# Side-chain replacements in a minibinder against a DUF4838 domain-containing protein

The target is a DUF4838 domain-containing protein from Bacillota.

Target sequence: MHMEFQVLIHPDELSYEWIDRAIANDIDAIGIHPVGGYRARESLADLVERFKDNDFTDLIDYASDNGIKIEYEMHAASYLMPRELFSSHPEYFRVDETGNRNNDANFCVSNKEALQYVSNAAAILASGLYKSSDRYYFWLDDVKNKKCMCEKCRNLSMSDQQMIFINTVLKEIQKSNRKAKMAYLAYFNCITPPQKIKPVKGVFAEYAPMGKYVSETQTRENSKINEESDINNLFSVFSKSNSKVLEYWLDNSMFSNWTKPEKKFVPDNKMIKEDIEKYHSLGFEYISSFACYLGPQYTKLHGQPDLSAFFRCVEKYKG

Starting binder sequence: MEEDPSEFFEELRQELLNYFKENGEDQADLESVSKLDPDIHTDYYKLFFLAAYYGLIDFFPFY

Computed backbone of the complex, before any changes:
Amino acid sequence: MHMEFQVLIHPDELSYEWIDRAIANDIDAIGIHPVGGYRARESLADLVERFKDNDFTDLIDYASDNGIKIEYEMHAASYLMPRELFSSHPEYFRVDETGNRNNDANFCVSNKEALQYVSNAAAILASGLYKSSDRYYFWLDDVKNKKCMCEKCRNLSMSDQQMIFINTVLKEIQKSNRKAKMAYLAYFNCITPPQKIKPVKGVFAEYAPMGKYVSETQTRENSKINEESDINNLFSVFSKSNSKVLEYWLDNSMFSNWTKPEKKFVPDNKMIKEDIEKYHSLGFEYISSFACYLGPQYTKLHGQPDLSAFFRCVEKYKG
Amino acid sequence: MEEDPSEFFEELRQELLNYFKENGEDQADLESVSKLDPDIHTDYYKLFFLAAYYGLIDFFPFY
Repeated sequence: MHMEFQVLIHPDELSYEWIDRAIANDIDAIGIHPVGGYRARESLADLVERFKDNDFTDLIDYASDNGIKIEYEMHAASYLMPRELFSSHPEYFRVDETGNRNNDANFCVSNKEALQYVSNAAAILASGLYKSSDRYYFWLDDVKNKKCMCEKCRNLSMSDQQMIFINTVLKEIQKSNRKAKMAYLAYFNCITPPQKIKPVKGVFAEYAPMGKYVSETQTRENSKINEESDINNLFSVFSKSNSKVLEYWLDNSMFSNWTKPEKKFVPDNKMIKEDIEKYHSLGFEYISSFACYLGPQYTKLHGQPDLSAFFRCVEKYKG
Repeated sequence: MEEDPSEFFEELRQELLNYFKENGEDQADLESVSKLDPDIHTDYYKLFFLAAYYGLIDFFPFY
């Protein structure tokens, strides 16, 4: 089994420094992550515009020419279905918990015209992602349990609603790229796997271990978050083939409260080693971490970050 | 996102502690949150994800 190692950084952090760091340490891919949250649409739009900039595409060409795959991972829902469509097409958007149409997050996955709209937008986006690998990451909005509650959707979990979206979008992309694969993001309410909607060929699980961090601060017996159980449940629906962990081990953006200047960052080397051994033993094929706020500005302020524990795991488990 | 990072951490900690007190959480849970250290980056992950788990924050600002 081949195991791949990846880092996820913001578009403004893509640099010769980061790419050379990836090359020197046998990193397989750099994921480009436009920021999420309430600016998710704008940051993704800005990334798309940056493909017109030769300086940006020269960096991507440099990475690609040196064997570093480029991937794009972002909260895409508000880009694929702009909130302003609510004024003319409120029926494209979710019914909220009060029974009202709401453009606050996500959309109605039972509306065929809404699905066609997002699928067309997704195919355009996928074709425009400069030198992307065949693995696509069009995440739903970064919210807890904002599913559609319309009559057709209410009996579908958030996981089933994501699965409908991912299946529909991937099928459209596969018309132009038969090798395309797409992530189901196992995060928040979607760590529980879909029960009613099965993944189509090419869907893979991307597991973000939020629950691990929650369980480490809870001591009550009735708080029953169990990471291995969650992962085993995911693998009852999704193949281990192409499966991915998206961890936070190298993320300095949260520690810096998403505010520059970057804080000095020291990774938790014991956690990195123990977690990677665990995820390897559980059968994940892709190990990745956010590594935001560790680019050239960080280096100017603090010197090179010491990521050697992560890189030693790359050496150990790749070969 | 222009707030002092240590002030954001403490504000969120207090909101979570108040939530726990109002919902009858036991002393061990209160102590676990009280021990989180704003100088330890993984304690940011713990605090933030715990607050998100209980619905005290709606969006992760920039993930």

All structures and binding effects here are computed estimates that would need experiments to confirm them.

## 1. F48K, F59R and F62G

Binder Phe48 rests against target Met254 and Trp258, while in the binder's tail Phe59 meets target Asp142 and Val143, and Phe62 meets target Val35 and Trp258. With all three replaced, the variant ranks far worse than the start. No reliable binding mode emerges, probably because charged side chains and glycine cannot supply the lost nonpolar surface.

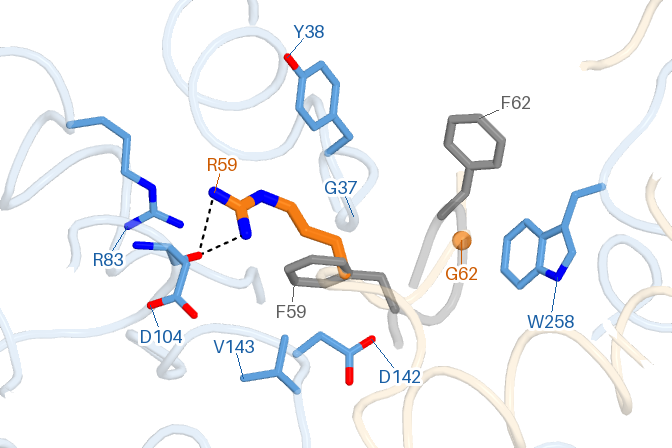
F59R and F62G near target Asp142, Val143 and Trp258, with old side chains gray, new ones orange and target residues blue. The close-ups each come from a single predicted structure, whose polar contacts are dashed; only those that persist from model to model count as bonds in the text.

## 2. Y45L and L50S

On the binder's third helix, Tyr45 contacts target Tyr213, Tyr248 and Met254 and hydrogen-bonds to the backbone of Tyr248 and Asp251. Binder Leu50 only grazes the target around Thr217. The variant is far inferior to the start by the score and cannot be placed with confidence. Losing the tyrosine's ring and hydroxyl is the likelier cause, though the replacements are not separated.

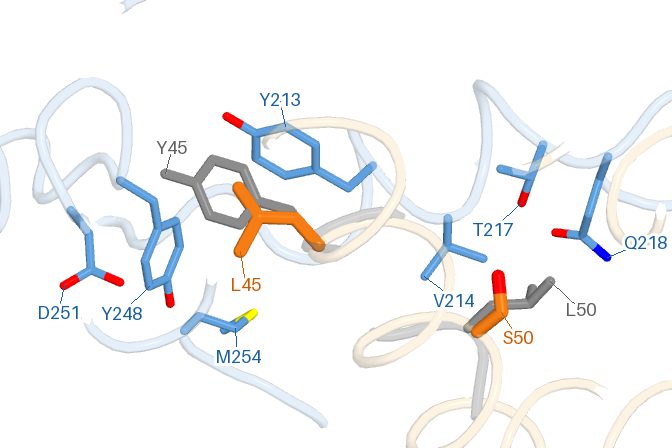
Y45L and L50S laid onto the earlier pose, near target Tyr213, Thr217, Tyr248 and Met254.

## 3. A28V and P61A

Binder Ala28, in the second helix, brushes target Thr219, and Pro61, in the tail, brushes target Gly36 through Tyr38. The pair ranks far worse than the start, and its position on the target is uncertain. Such light contacts do not explain this, although proline may help shape the tail.

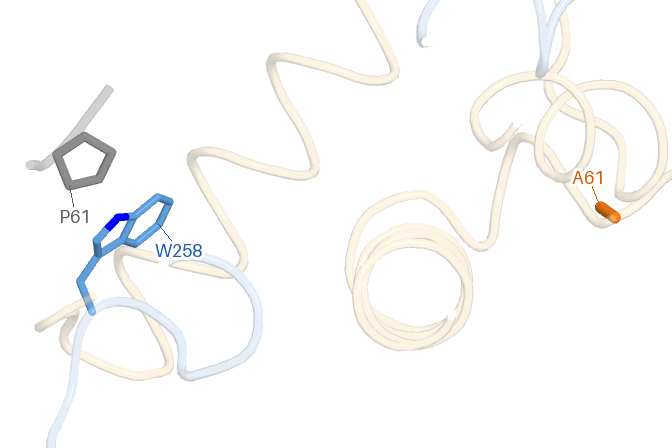
P61A laid onto the earlier pose, near target Trp258.

## 4. H41P and K46R

Early in the third helix, binder His41 contacts target Phe255 and Phe265 and hydrogen-bonds to the Val266 backbone. Binder Lys46 lies along target Tyr213, Glu216 and Thr217. This variant ranks better and becomes the best design so far, so both replacements carry forward.

Pro41 gives up the hydrogen bond but retains both phenylalanine contacts, and Arg46 forms a salt bridge with target Glu216. Either the charge pair or proline's suitability for a helix start could account for the gain.

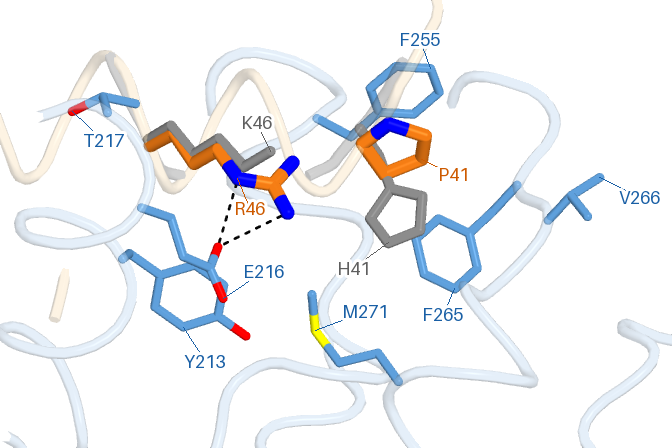
H41P and K46R among target Tyr213, Glu216, Phe255 and Phe265.

## 5. P38V, I40S and F62L

Binder loop residues Pro38 and Ile40 skim target Phe255, with Pro38 also near Lys263, while binder Phe62 leans on target Trp258. By the score, the variant is superior to variant 4, and it takes over as the best design so far.

Val38 and Ser40 remain peripheral, and Leu62 still meets target Trp258. The contacts reveal no clear cause, though a smaller nonpolar residue may fit the tail better.

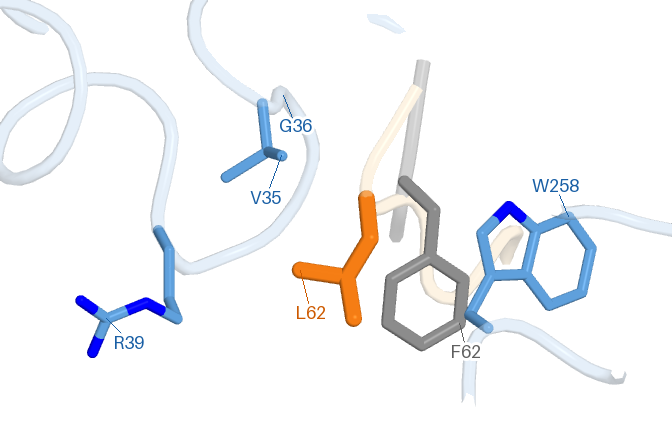
F62L beside target Val35, Gly36, Arg39 and Trp258.

## 6. D39P and L62F

Binder Asp39 sits in a loop at the edge of target Phe255, and binder Leu62 rests on target Trp258. The result ranks far worse than variant 5.

Pro39 stays marginal, while Phe62 leaves the tryptophan and makes a backbone hydrogen bond to target His33, suggesting a rearranged tail. Earlier designs accommodate Phe62, so a loop constrained by proline may also contribute.

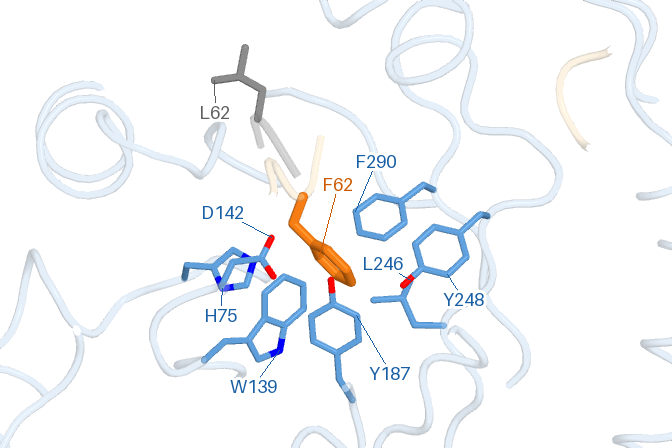
L62F near target His75, Tyr248 and Phe290, with the old binder laid onto the new pose.

## 7. Y44K and F49Y

In the third helix, binder Tyr44 covers target Met254 and Phe255 and hydrogen-bonds to Lys263. Binder Phe49 nestles among target Met210, Tyr213, Tyr248 and Met254. Against variant 5, the pair is far inferior by the score, and the model finds no dependable arrangement. Lys44 may be repelled by target Lys263, and the added hydroxyl may suit the largely nonpolar pocket poorly.

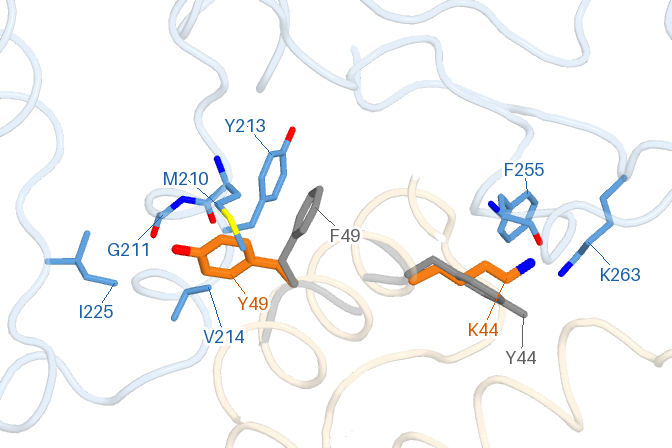
F49Y and Y44K laid onto the earlier pose, near target Met210, Tyr213, Phe255 and Lys263.

## 8. S6Y and A52L

Binder Ser6, in the first helix, just reaches target Lys263, and Ala52, in the third, touches target Phe188. The ranking is essentially unchanged, so variant 5 is retained.

Tyr6 now lies against the lysine and Leu52 against the phenylalanine, but binder Tyr44 loses its hydrogen bond to target Lys263. Both sites seem to have room for bulk, with no net benefit.

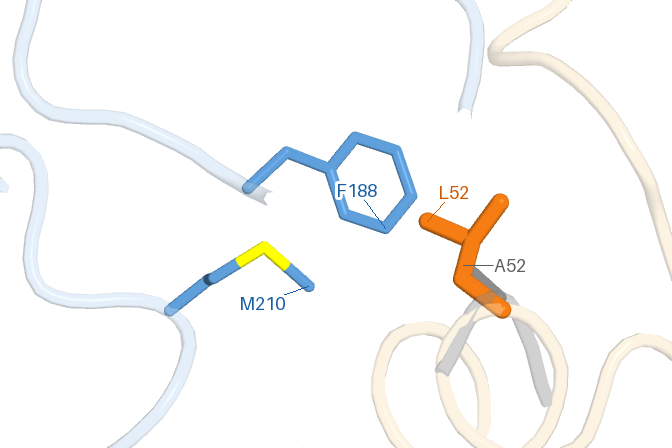
A52L beside target Phe188 and Met210.

## 9. Y45F, F49Y and F59Y

Binder Tyr45 hydrogen-bonds to the target backbone at Tyr248 and Asp251, Phe49 occupies the pocket by target Met210 and Met254, and Phe59 here touches target Phe188. This combination ranks worse than variant 5.

Phe45 preserves the packing but forfeits the hydrogen bonds. Tyr49 hydrogen-bonds to target Tyr248 and loses Met254, while Tyr59 shifts to target Gly37, Tyr38 and Asp142. The new hydroxyls apparently fail to compensate for the one removed.

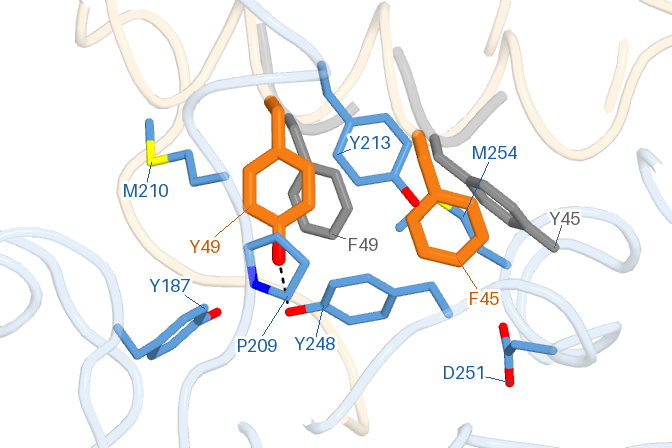
Y45F and F49Y among target Met210, Tyr213, Tyr248, Asp251 and Met254.

## 10. S6D and F48I

Binder Ser6 has only a glancing contact with target Lys263, and binder Phe48 spans target Met254 and Trp258. The variant is superior to variant 5 by the score and is carried forward as the best design so far.

Asp6 forms a salt bridge with target Lys263, which no longer hydrogen-bonds to binder Tyr44. Ile48 retains only the methionine contact, and binder Thr42 gains a hydrogen bond to target Asp268. Charge pairing plausibly helps, although neither replacement is tested alone.

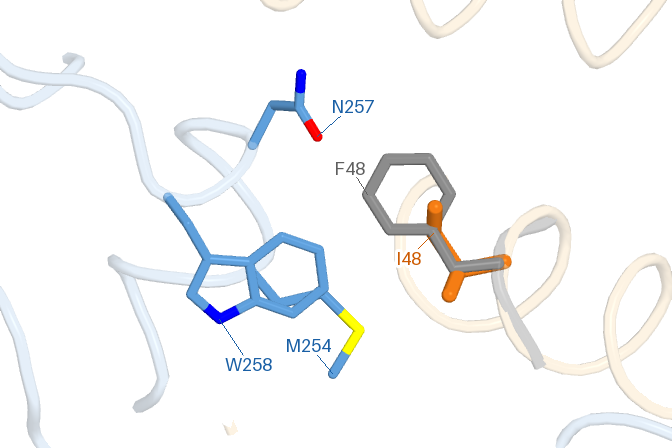
F48I beside target Met254, Asn257 and Trp258.

## 11. F8Y and V33D

Binder Phe8, in the first helix, rests on target Asn257, and Val33, in the second, lightly touches target Thr217. Together the replacements rank worse than variant 10.

Tyr8 keeps its contact, but Asp33 finds no stable partner. Nearby, binder Leu36 leaves target Thr217 and binder Asp29 loses its hydrogen bond to the target Thr219 backbone. The added charge may unsettle the second helix.

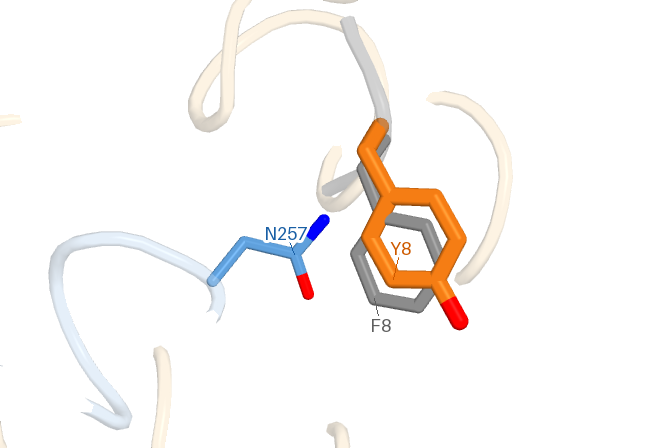
F8Y beside target Asn257.

## 12. P5A, Y44S and F60R

Binder Pro5 contacts target Ser256, Asn257 and Lys263, and Tyr44 covers target Met254 and Phe255. In the binder's tail, Phe60 sits among target Asp142, Phe188 and Trp258. The variant ranks far worse than variant 10 and has no trustworthy modelled placement. Three rings disappear at once, and arginine may fit poorly among the target's aromatics despite the nearby aspartate.

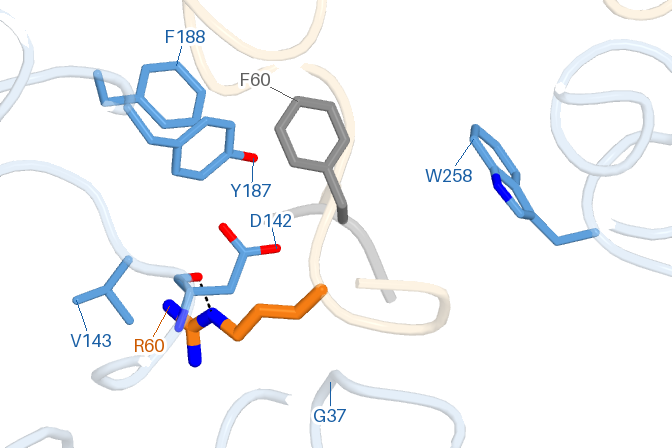
F60R near target Asp142, Phe188 and Trp258.

## 13. S34A and Y44S

Binder Ser34, in the second helix, makes no lasting target contact, whereas Tyr44 lies across target Met254 and Phe255. By the score, this pair is inferior to variant 10.

Ala34 likewise stays off the target, and Ser44 reaches only Phe255. The lost aromatic coverage is the probable cost, though the complex keeps a defined arrangement.

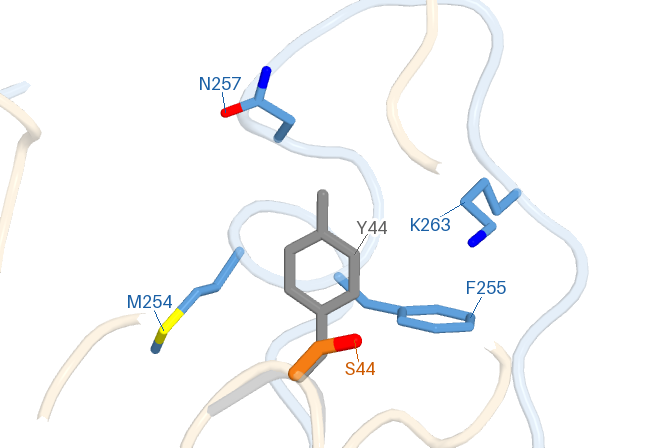
Y44S beside target Met254, Phe255 and Lys263.

## 14. Y44S, F59P and Y63Q

Binder Tyr44 covers target Met254 and Phe255, and Phe59 meets target Asp142 and Val143. The binder's terminal Tyr63 lodges among target Tyr248, Asp251, Met254, Trp258 and Phe290, hydrogen-bonding to Asp251 and, through its backbone, to His33 and Gly36. The variant ranks far worse than variant 10, with no convincing binding mode.

Since variant 13 suffers less with Y44S, the tail replacements are implicated. Glutamine probably cannot fill the aromatic pocket, and proline may distort the approach to it.

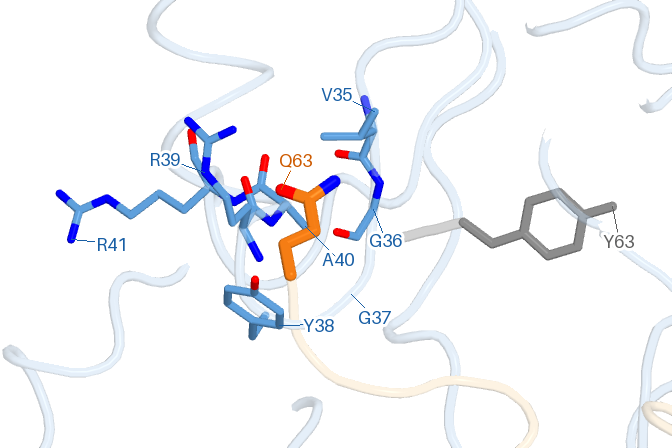
Y63Q laid onto the earlier pose, near target Val35, Gly36, Tyr38 and Arg39.

## 15. F8K, Y44S and Y53H

Binder Phe8 touches target Asn257, and Tyr44 touches target Met254 and Phe255. Late in the third helix, binder Tyr53 contacts target Val214 and Ile225, with a backbone hydrogen bond to Lys144. The outcome is inferior to variant 10 by the score.

Lys8 still meets the asparagine, Ser44 scarcely reaches the target, and His53 loses only Ile225. Reduced packing is a likely cause, and Y44S may explain much of it.

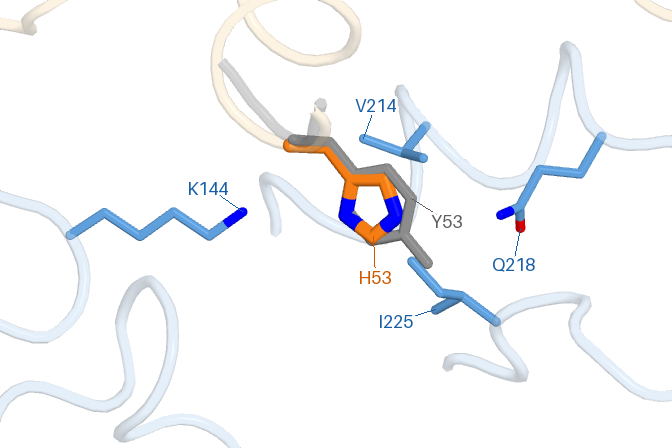
Y53H near target Lys144, Val214 and Ile225.

## 16. Y53H and F60R

Binder Tyr53 engages target Lys144, Val214 and Ile225, while binder Phe60 lies among target Asp142, Phe188 and Trp258. This variant ranks far worse than variant 10, and its placement is unresolved. His53 allows a defined complex in variant 15, whereas neither variant with Arg60 does, pointing to F60R as the main liability.

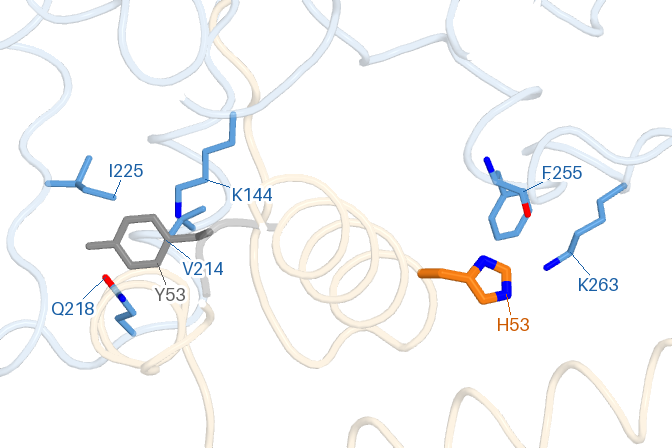
Y53H laid onto the earlier pose, near target Lys144, Val214 and Ile225.

## The overall best design

Variant 10 is the overall best, carrying S6D, P38V, I40S, H41P, K46R, F48I and F62L. It ranks far better than the start, and its interface is predicted with confidence.

Final binder sequence: MEEDPDEFFEELRQELLNYFKENGEDQADLESVSKLDVDSPTDYYRLIFLAAYYGLIDFFPLY

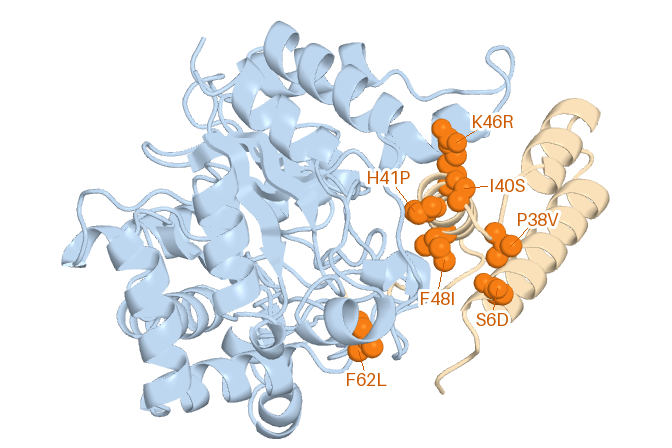
The final complex, with the target pale blue, the binder pale orange and side chains that differ from the start as orange spheres.

## What the predictions favor

The predictions favor an aromatic core on the binder's third helix and tail. Tyr45 combines packing with hydrogen bonds to the target backbone, Phe49 fills the pocket by target Met210, and Tyr44 covers target Met254 and Phe255. In the tail, Phe60 sits between target Phe188 and Trp258, and Tyr63 pairs a nestled ring with a hydrogen bond to target Asp251.

Around this core, the preferred design has aliphatic residues at binder positions 48 and 62, proline at 41, and complementary charges: binder Asp6 facing target Lys263 and binder Arg46 facing target Glu216. Because the replacements come in groups, each individual preference is an inference.

The predictions argue against shrinking the core aromatics, removing the hydroxyl of binder Tyr45, or placing charges at binder positions 33, 44 and 60. Lightly contacting residues also deserve care, as variants that remove the binder's Pro61 or introduce Pro39 rank far worse.